User: What is the target?

Advisor: It is the sulfur carrier subunit of molybdopterin synthase from Arcobacteraceae. The site spans a helix near the N-terminus, neighboring strands and the C-terminal tail. All structures and outcomes here are computed predictions, untested by experiment.

User: The target sequence is MAKVYIPRTLRLFTNGDFEIILGGEKISDVVSNLVGKYQDLENYIFTNEGRLKSFVNIYLNEEDIKRLDNLETKVYDDDKILLVPSITD

The starting binder, an 88-residue minibinder, is SDDDDEEELLKYLEKLKKMKDAEDVYKVVKKIIKKFKKNPKDKKLKKIVKKIIKQLIKFIFSQLAHGITDEAVKKLYDSVETLIDLLQ

Here is the predicted structure of the unmutated complex.
């Protein structure tokens, strides 16, 4: 199972939890499971169309998933996933 | 001057690359935040701060890889969010 780390602004919706252990074979599965566990996160993470909102950036280990396979990026046991606000230009 | 601020932030960036203690890193990051708040719209400073954020994320992952999730690491993660907010 992977470890997901929650940014300060979203911890209100995870009952203050910083580190959350979640299953999933790929990023989309892990993020869907996160929202399944903490349903109030849905509107902050997903658009109505089920895509990631542009202000959410995801790092798998040390890599931004945009440099990998985005939501299809495979996740293995003991992977570390950071949710970070995106930098807007 | 703006050139002095740019040079100081670049010196902090290089210092962060060599550091290993999360509490010491946090002390430097507080100085970076204080400096950047004075002129957060400066394009040159914003470019350096983006590099600092990347370095901090690498440092945070190195701590997590060693099983370190203490208060200093959490503060660093919160500081990344603060720097991103300032880049707006």
């Amino acid at each position: 199972m992977a470890k997901v780390y929650i940014p300060r602004t979203l911890r209100l919706f995870t009952n203050g939890d910083f580190e959350i252990i979640l299953g999933g074979e790929k990023i989309s599965d892990v993020v869907s499971n996160l929202v399944g566990k903490y349903q109030d996160l849905e509107n902050y993470i997903f658009t109505n169309e089920g895509r990631l909102k542009s202000f959410v950036n995801i790092y798998l280990n040390e890599e931004d998933i945009k440099r990998l396979d985005n939501l299809e990026t495979k996740v293995y046991d003991d992977d570390k996933i950071l949710l970070v606000p995106s930098i807007t230009d | 001057s703006d050139d002095d601020d740019e040079e100081e932030l670049l010196k902090y960036l290089e210092k962060l690359k060599k550091m290993k203690d999360a509490e010491d890193v946090y002390k430097v990051v507080k100085k970076i935040i204080k400096k950047f708040k004075k002129n957060p719209k400066d394009k040159k400073l914003k470019k350096i701060v983006k590099k600092i954020i990347k370095q901090l994320i690498k440092f945070i992952f190195s701590q997590l890889a060693h099983g370190i999730t203490d208060e200093a690491v959490k503060k660093l993660y919160d500081s990344v969010e603060t720097l991103i907010d300032l880049l707006q």

How do they meet?

Advisor: Mainly through binder helices 3 and 4. Each mutant is built on and compared with the reference, the best design so far. Edits always name binder residues.

User: What does F61M/I84T/L87A do? In helix 3, F61 lies against target Y59, N61, E62, K80 and L82. In helix 4, I84 and L87 meet target I87, and I84 also target P85.

Advisor: Predicted affinity falls sharply. M61 loses target Y59. T84 and A87 keep their partners but offer less nonpolar surface, which may weaken packing against the tail.

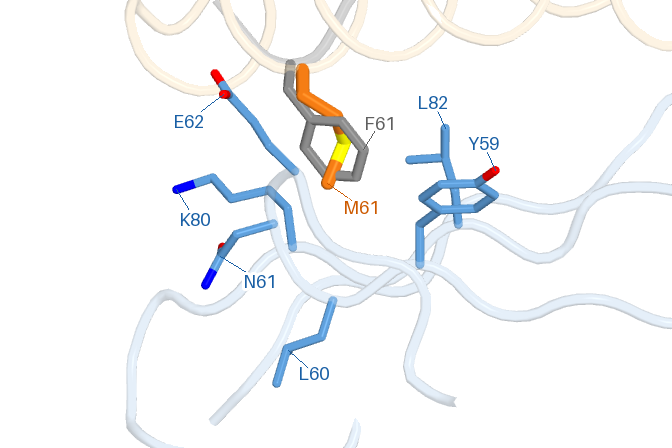
F61M beside target Y59, E62 and L82, with old side chains gray, new ones orange and target residues blue. In every panel, a dashed line is a polar contact in that particular model; only those that persist from model to model count as bonds in the text.

User: And K50T/F61Y? K50, in helix 3, forms a salt bridge with target D89, and F61 covers the patch around target Y59.

Advisor: It ranks worse, and the binder docks differently. T50 now meets target L12, while Y61 meets target L10, Y44 and F55. Losing the salt bridge may help unseat it.

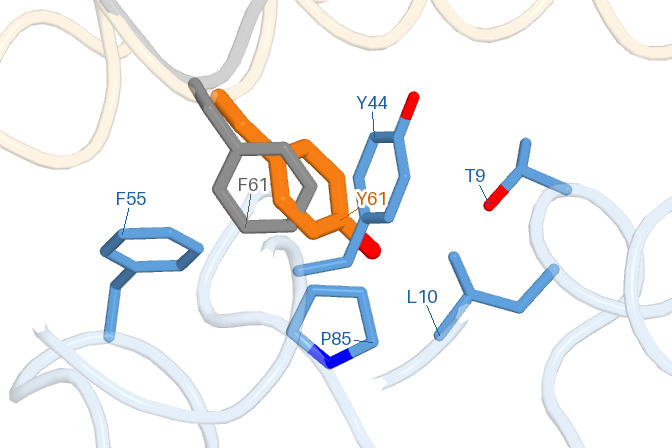
F61Y near target L10, Y44 and F55, with the old binder overlaid on the new pose.

User: What about H66K/Q88N? H66, in helix 3, has no lasting target contact, while terminal Q88 hydrogen-bonds to target T88.

Advisor: The predicted effect is positive, making this the reference. K66 stays uninvolved. N88 keeps the bond and adds others to the backbone of target S86 and T88, so the shorter amide plausibly fits the tail better.

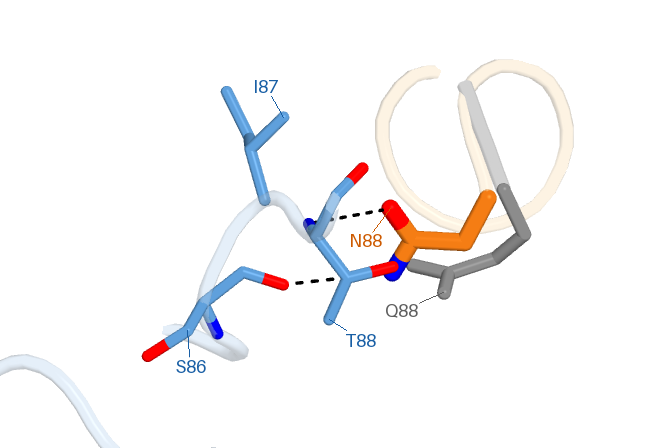
Q88N with target S86, I87 and T88.

User: How about I57T/Y77W? I57, in helix 3, touches target Y59. Y77, in helix 4, contacts target Y5, I6, P7, F18 and L82 and hydrogen-bonds to the backbone of target Y5 and L83.

Advisor: This is expected to hurt badly. T57 loses contact, and W77 touches target F18, L82 and V84 without those bonds. Polarity at 57 or bulk at 77 could be responsible.

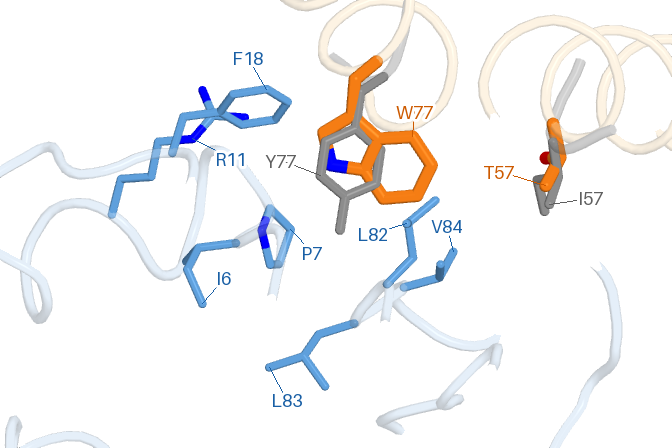
Y77W/I57T with target P7, F18, L82 and V84.

User: And K46R/Y77L? K46, in helix 3, grazes target D89, and Y77 has those same contacts.

Advisor: Predicted affinity rises, and this becomes the reference. R46 remains peripheral. L77 rests on target P7, F18 and L82, so nonpolar packing apparently suffices without the hydrogen bonds. The contacts do not explain the gain itself.

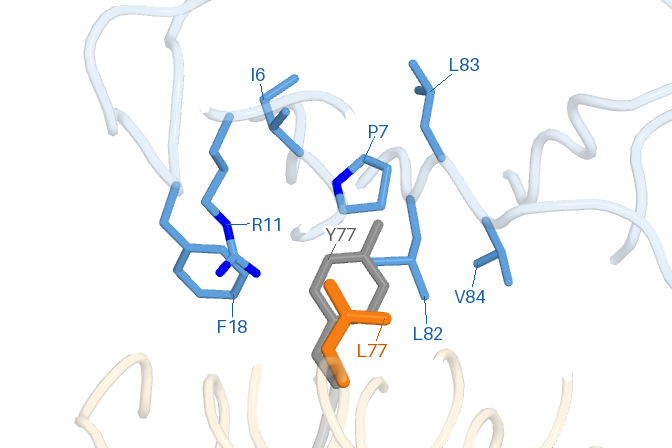
Y77L with target P7, F18 and L82.

User: What of F61K/T82A/N88H? F61 covers the target's Y59 patch, T82 in helix 4 hydrogen-bonds to target R8, and N88 holds the tail.

Advisor: The mutant ranks far worse. K61 bonds to the backbone of target E62 but leaves target L82. A82 loses contact, and H88 only skims the tail. The lost hydrogen bonds are plausible culprits.

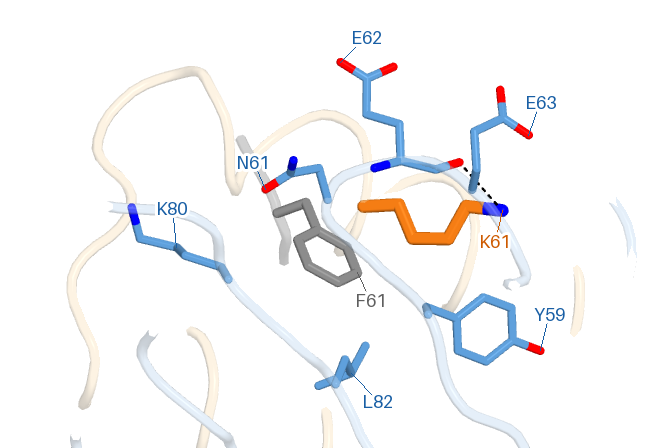
F61K with target Y59, E62 and L82.

User: And D2N/I48V? Neither D2, near the N-terminus, nor I48, in helix 3, steadily touches the target.

Advisor: Predicted affinity is essentially unchanged, so the reference stays. Both replacements also remain outside the interface.

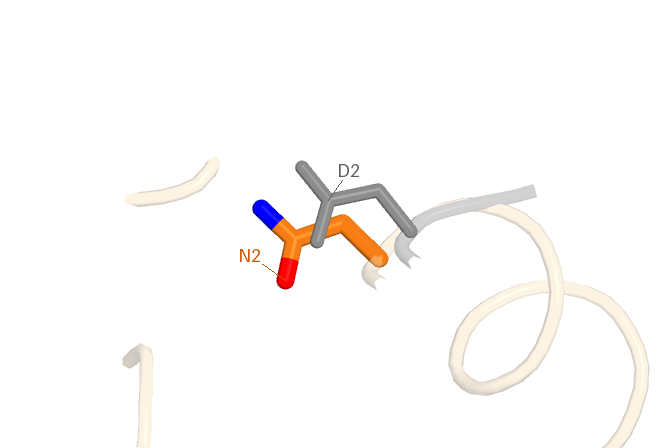
D2N, with no target residue near enough to draw.

User: What does T69R/K74Q/V80L do? Loop residue T69 touches target Y5. In helix 4, K74 lies against target F18 and the like-charged R11, and V80 brushes target V84.

Advisor: The predicted effect is strongly negative. R69 trades target Y5 for a salt bridge with target E19 but approaches the positive target K3, a possible cost. Q74 and L80 keep their contacts. Removing the charge at 74 does not rescue the combination.

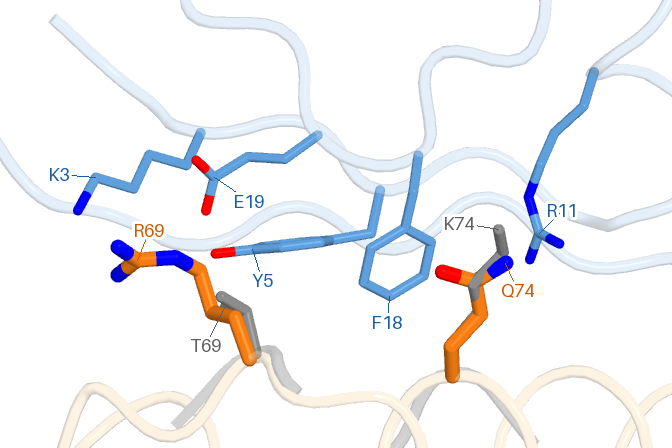
K74Q/T69R with target K3, Y5, R11, F18 and E19.

User: And K50G/K74R? K50 touches target I87 and pairs with target D89, while K74 meets target R11 and F18.

Advisor: These edits are expected to hurt. R74 keeps the same neighbors and charge, whereas G50 loses both contacts. Glycine may also loosen the helix.

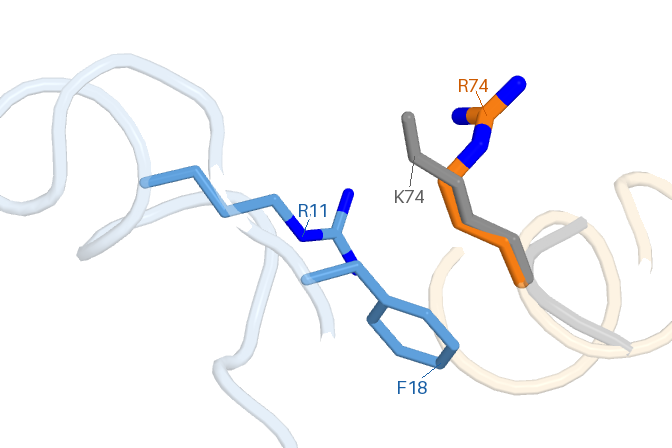
K74R with target R11 and F18.

User: How about I57M/N88D? I57 rests on target Y59, and N88 bonds to target S86 and T88.

Advisor: Predicted affinity falls steeply, and the binding orientation changes. M57 meets target T9 and F13, while D88 pairs with target R8. The new negative charge may favor that pairing over the original tail bonds.

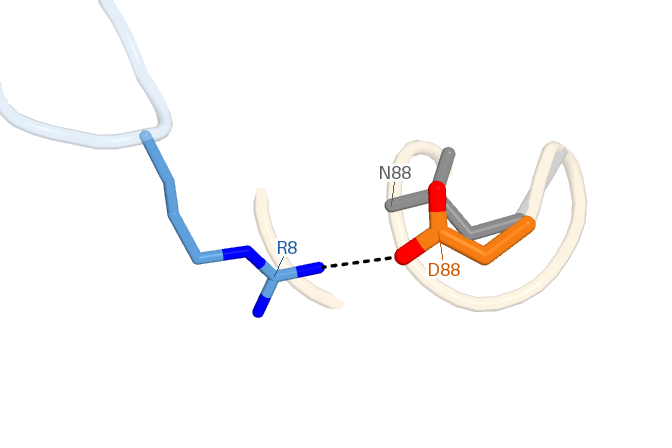
N88D with target R8, the old binder overlaid on the new pose.

User: And K50Y/I57F/D78E? K50 meets target I87 and D89, and I57 target Y59. D78, in helix 4, touches target R8 and forms a salt bridge with target R11.

Advisor: It ranks much worse. F57 adds target L82 and V84, and E78 keeps its partners. However, Y50 loses the salt bridge and binder E81 loses its bonds to target T9. Extra packing seems unable to compensate.

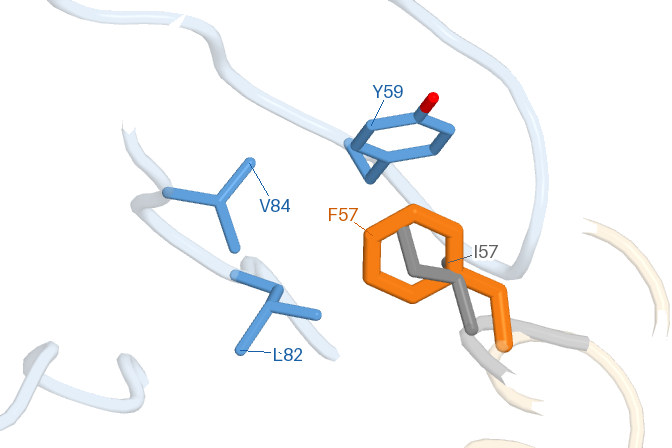
I57F with target Y59, L82 and V84.

User: What about L77Y/D78M? L77 touches target P7, F18 and L82, and D78 meets target R8 and R11.

Advisor: The predicted effect is about neutral, leaving the reference in place. Y77 regains its bonds to the target backbone, while M78 touches target R8 but loses the salt bridge. The changes may offset each other, or both matter little.

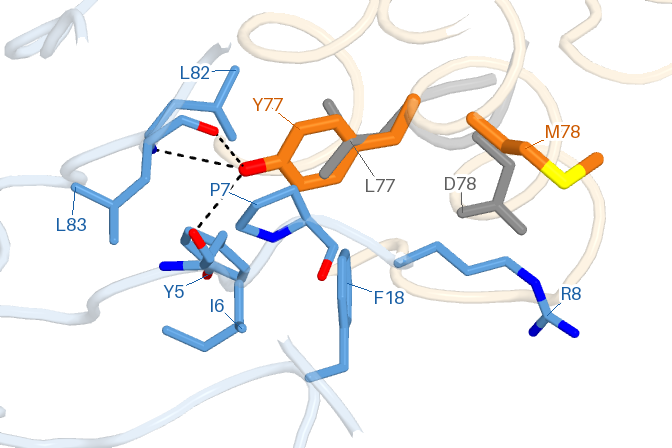
L77Y/D78M with target Y5, R8, F18 and L83.

User: And I57L/F61L/E81Q? I57 and F61 share target Y59. E81, in helix 4, touches target P7, R8 and P85, bonding to the backbone of target R8 and T9 and to the latter's side chain.

Advisor: It ranks about level, and the reference stands. L57 shifts to target V84, and L61 retains target Y59, E62 and L82. Q81 loses the backbone bonds but keeps one to target T9. These conservative swaps probably preserve enough of the fit.

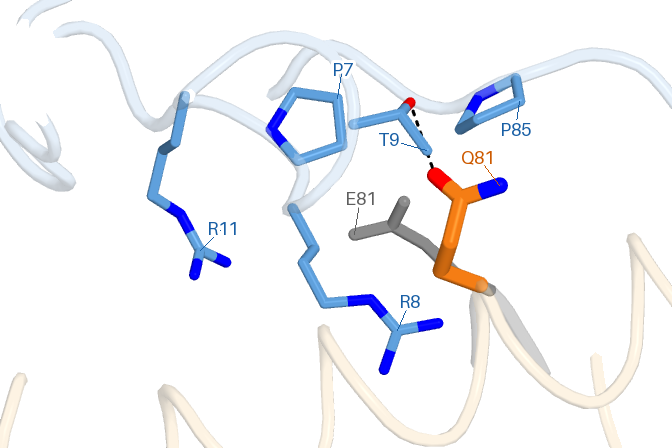
E81Q with target R8, T9 and P85.

User: What does I84V/N88L do? I84 touches target P85 and I87, and N88 bonds to the tail.

Advisor: A large fall in affinity is predicted. V84 keeps its partners, but L88 scarcely reaches target T88. Leucine's side chain cannot hydrogen-bond, which is the likelier cause.

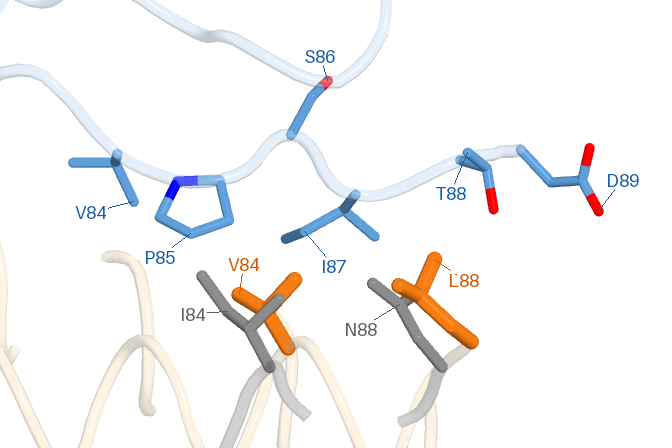
I84V/N88L with target P85, I87 and T88.

User: And L64G/E81Y? L64, in helix 3, contacts target Y5 and K80, while E81 bonds to target R8 and T9.

Advisor: The pair is expected to hurt considerably. G64 loses contact. Y81 touches target P7 and P85 and bonds to the backbone of target L83, abandoning target R8 and T9. Either loss could matter.

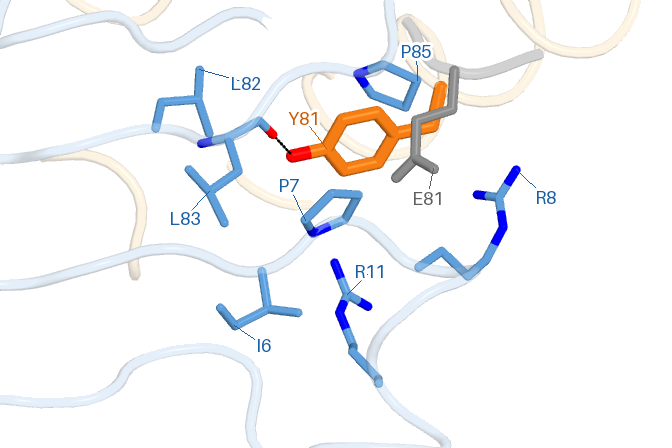
E81Y with target P7, R8, L83 and P85.

User: How about F61A/T69A/D70N? F61 covers the target's Y59 patch, T69 touches target Y5, and loop residue D70 has no stable target contact.

Advisor: This ranks better and becomes the reference. A61 makes only glancing contact, A69 keeps target Y5, and N70 stays clear. Binder I53, I57 and S62 gain target I87, V84 and E62, respectively. Less bulk may let helix 3 settle closer, though no edit is isolated.

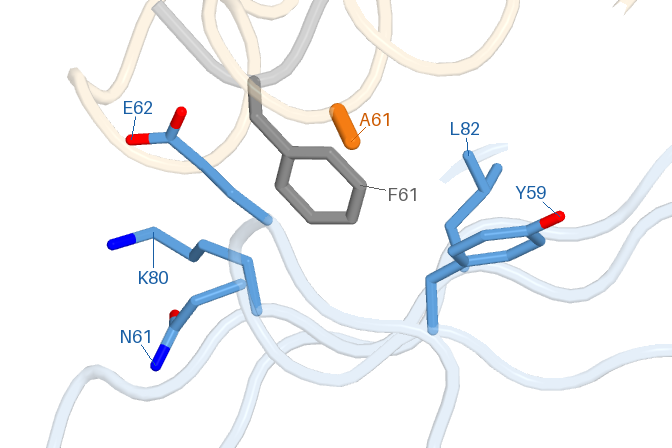
F61A with target N61, E62 and L82.

User: Which design is best overall?

Advisor: That last mutant, which ranks far better than the start and has a confidently predicted interface. It carries K46R/F61A/H66K/T69A/D70N/Y77L/Q88N.

Its sequence is SDDDDEEELLKYLEKLKKMKDAEDVYKVVKKIIKKFKKNPKDKKLRKIVKKIIKQLIKFIASQLAKGIANEAVKKLLDSVETLIDLLN

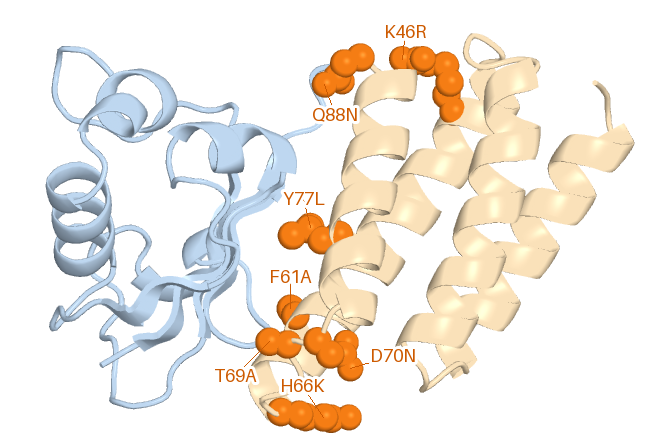
The final complex, target pale blue and binder pale orange, with side chains that differ from the start as orange spheres.

User: What does this target want from a binder?

Advisor: With the caveat that every mutant combines edits, the predictions favor holding the target's tail with asparagine at binder 88, lysine at 50 facing target D89, and nonpolar residues at 53, 84 and 87.

Around target R8, T9 and R11, they favor the binder's polar D78, E81, T82 and D85, although methionine at 78 and glutamine at 81 appear tolerable in combination. The target's nonpolar surface suits isoleucine or leucine at binder 57, leucine at 64, and leucine or tyrosine at 77. Position 61 needs no ring, and the best design has alanine there and at 69.

They argue against replacing binder K50 or N88, shrinking the side chains at 64, 84 and 87, or placing bulky tryptophan at 77 or tyrosine at 81.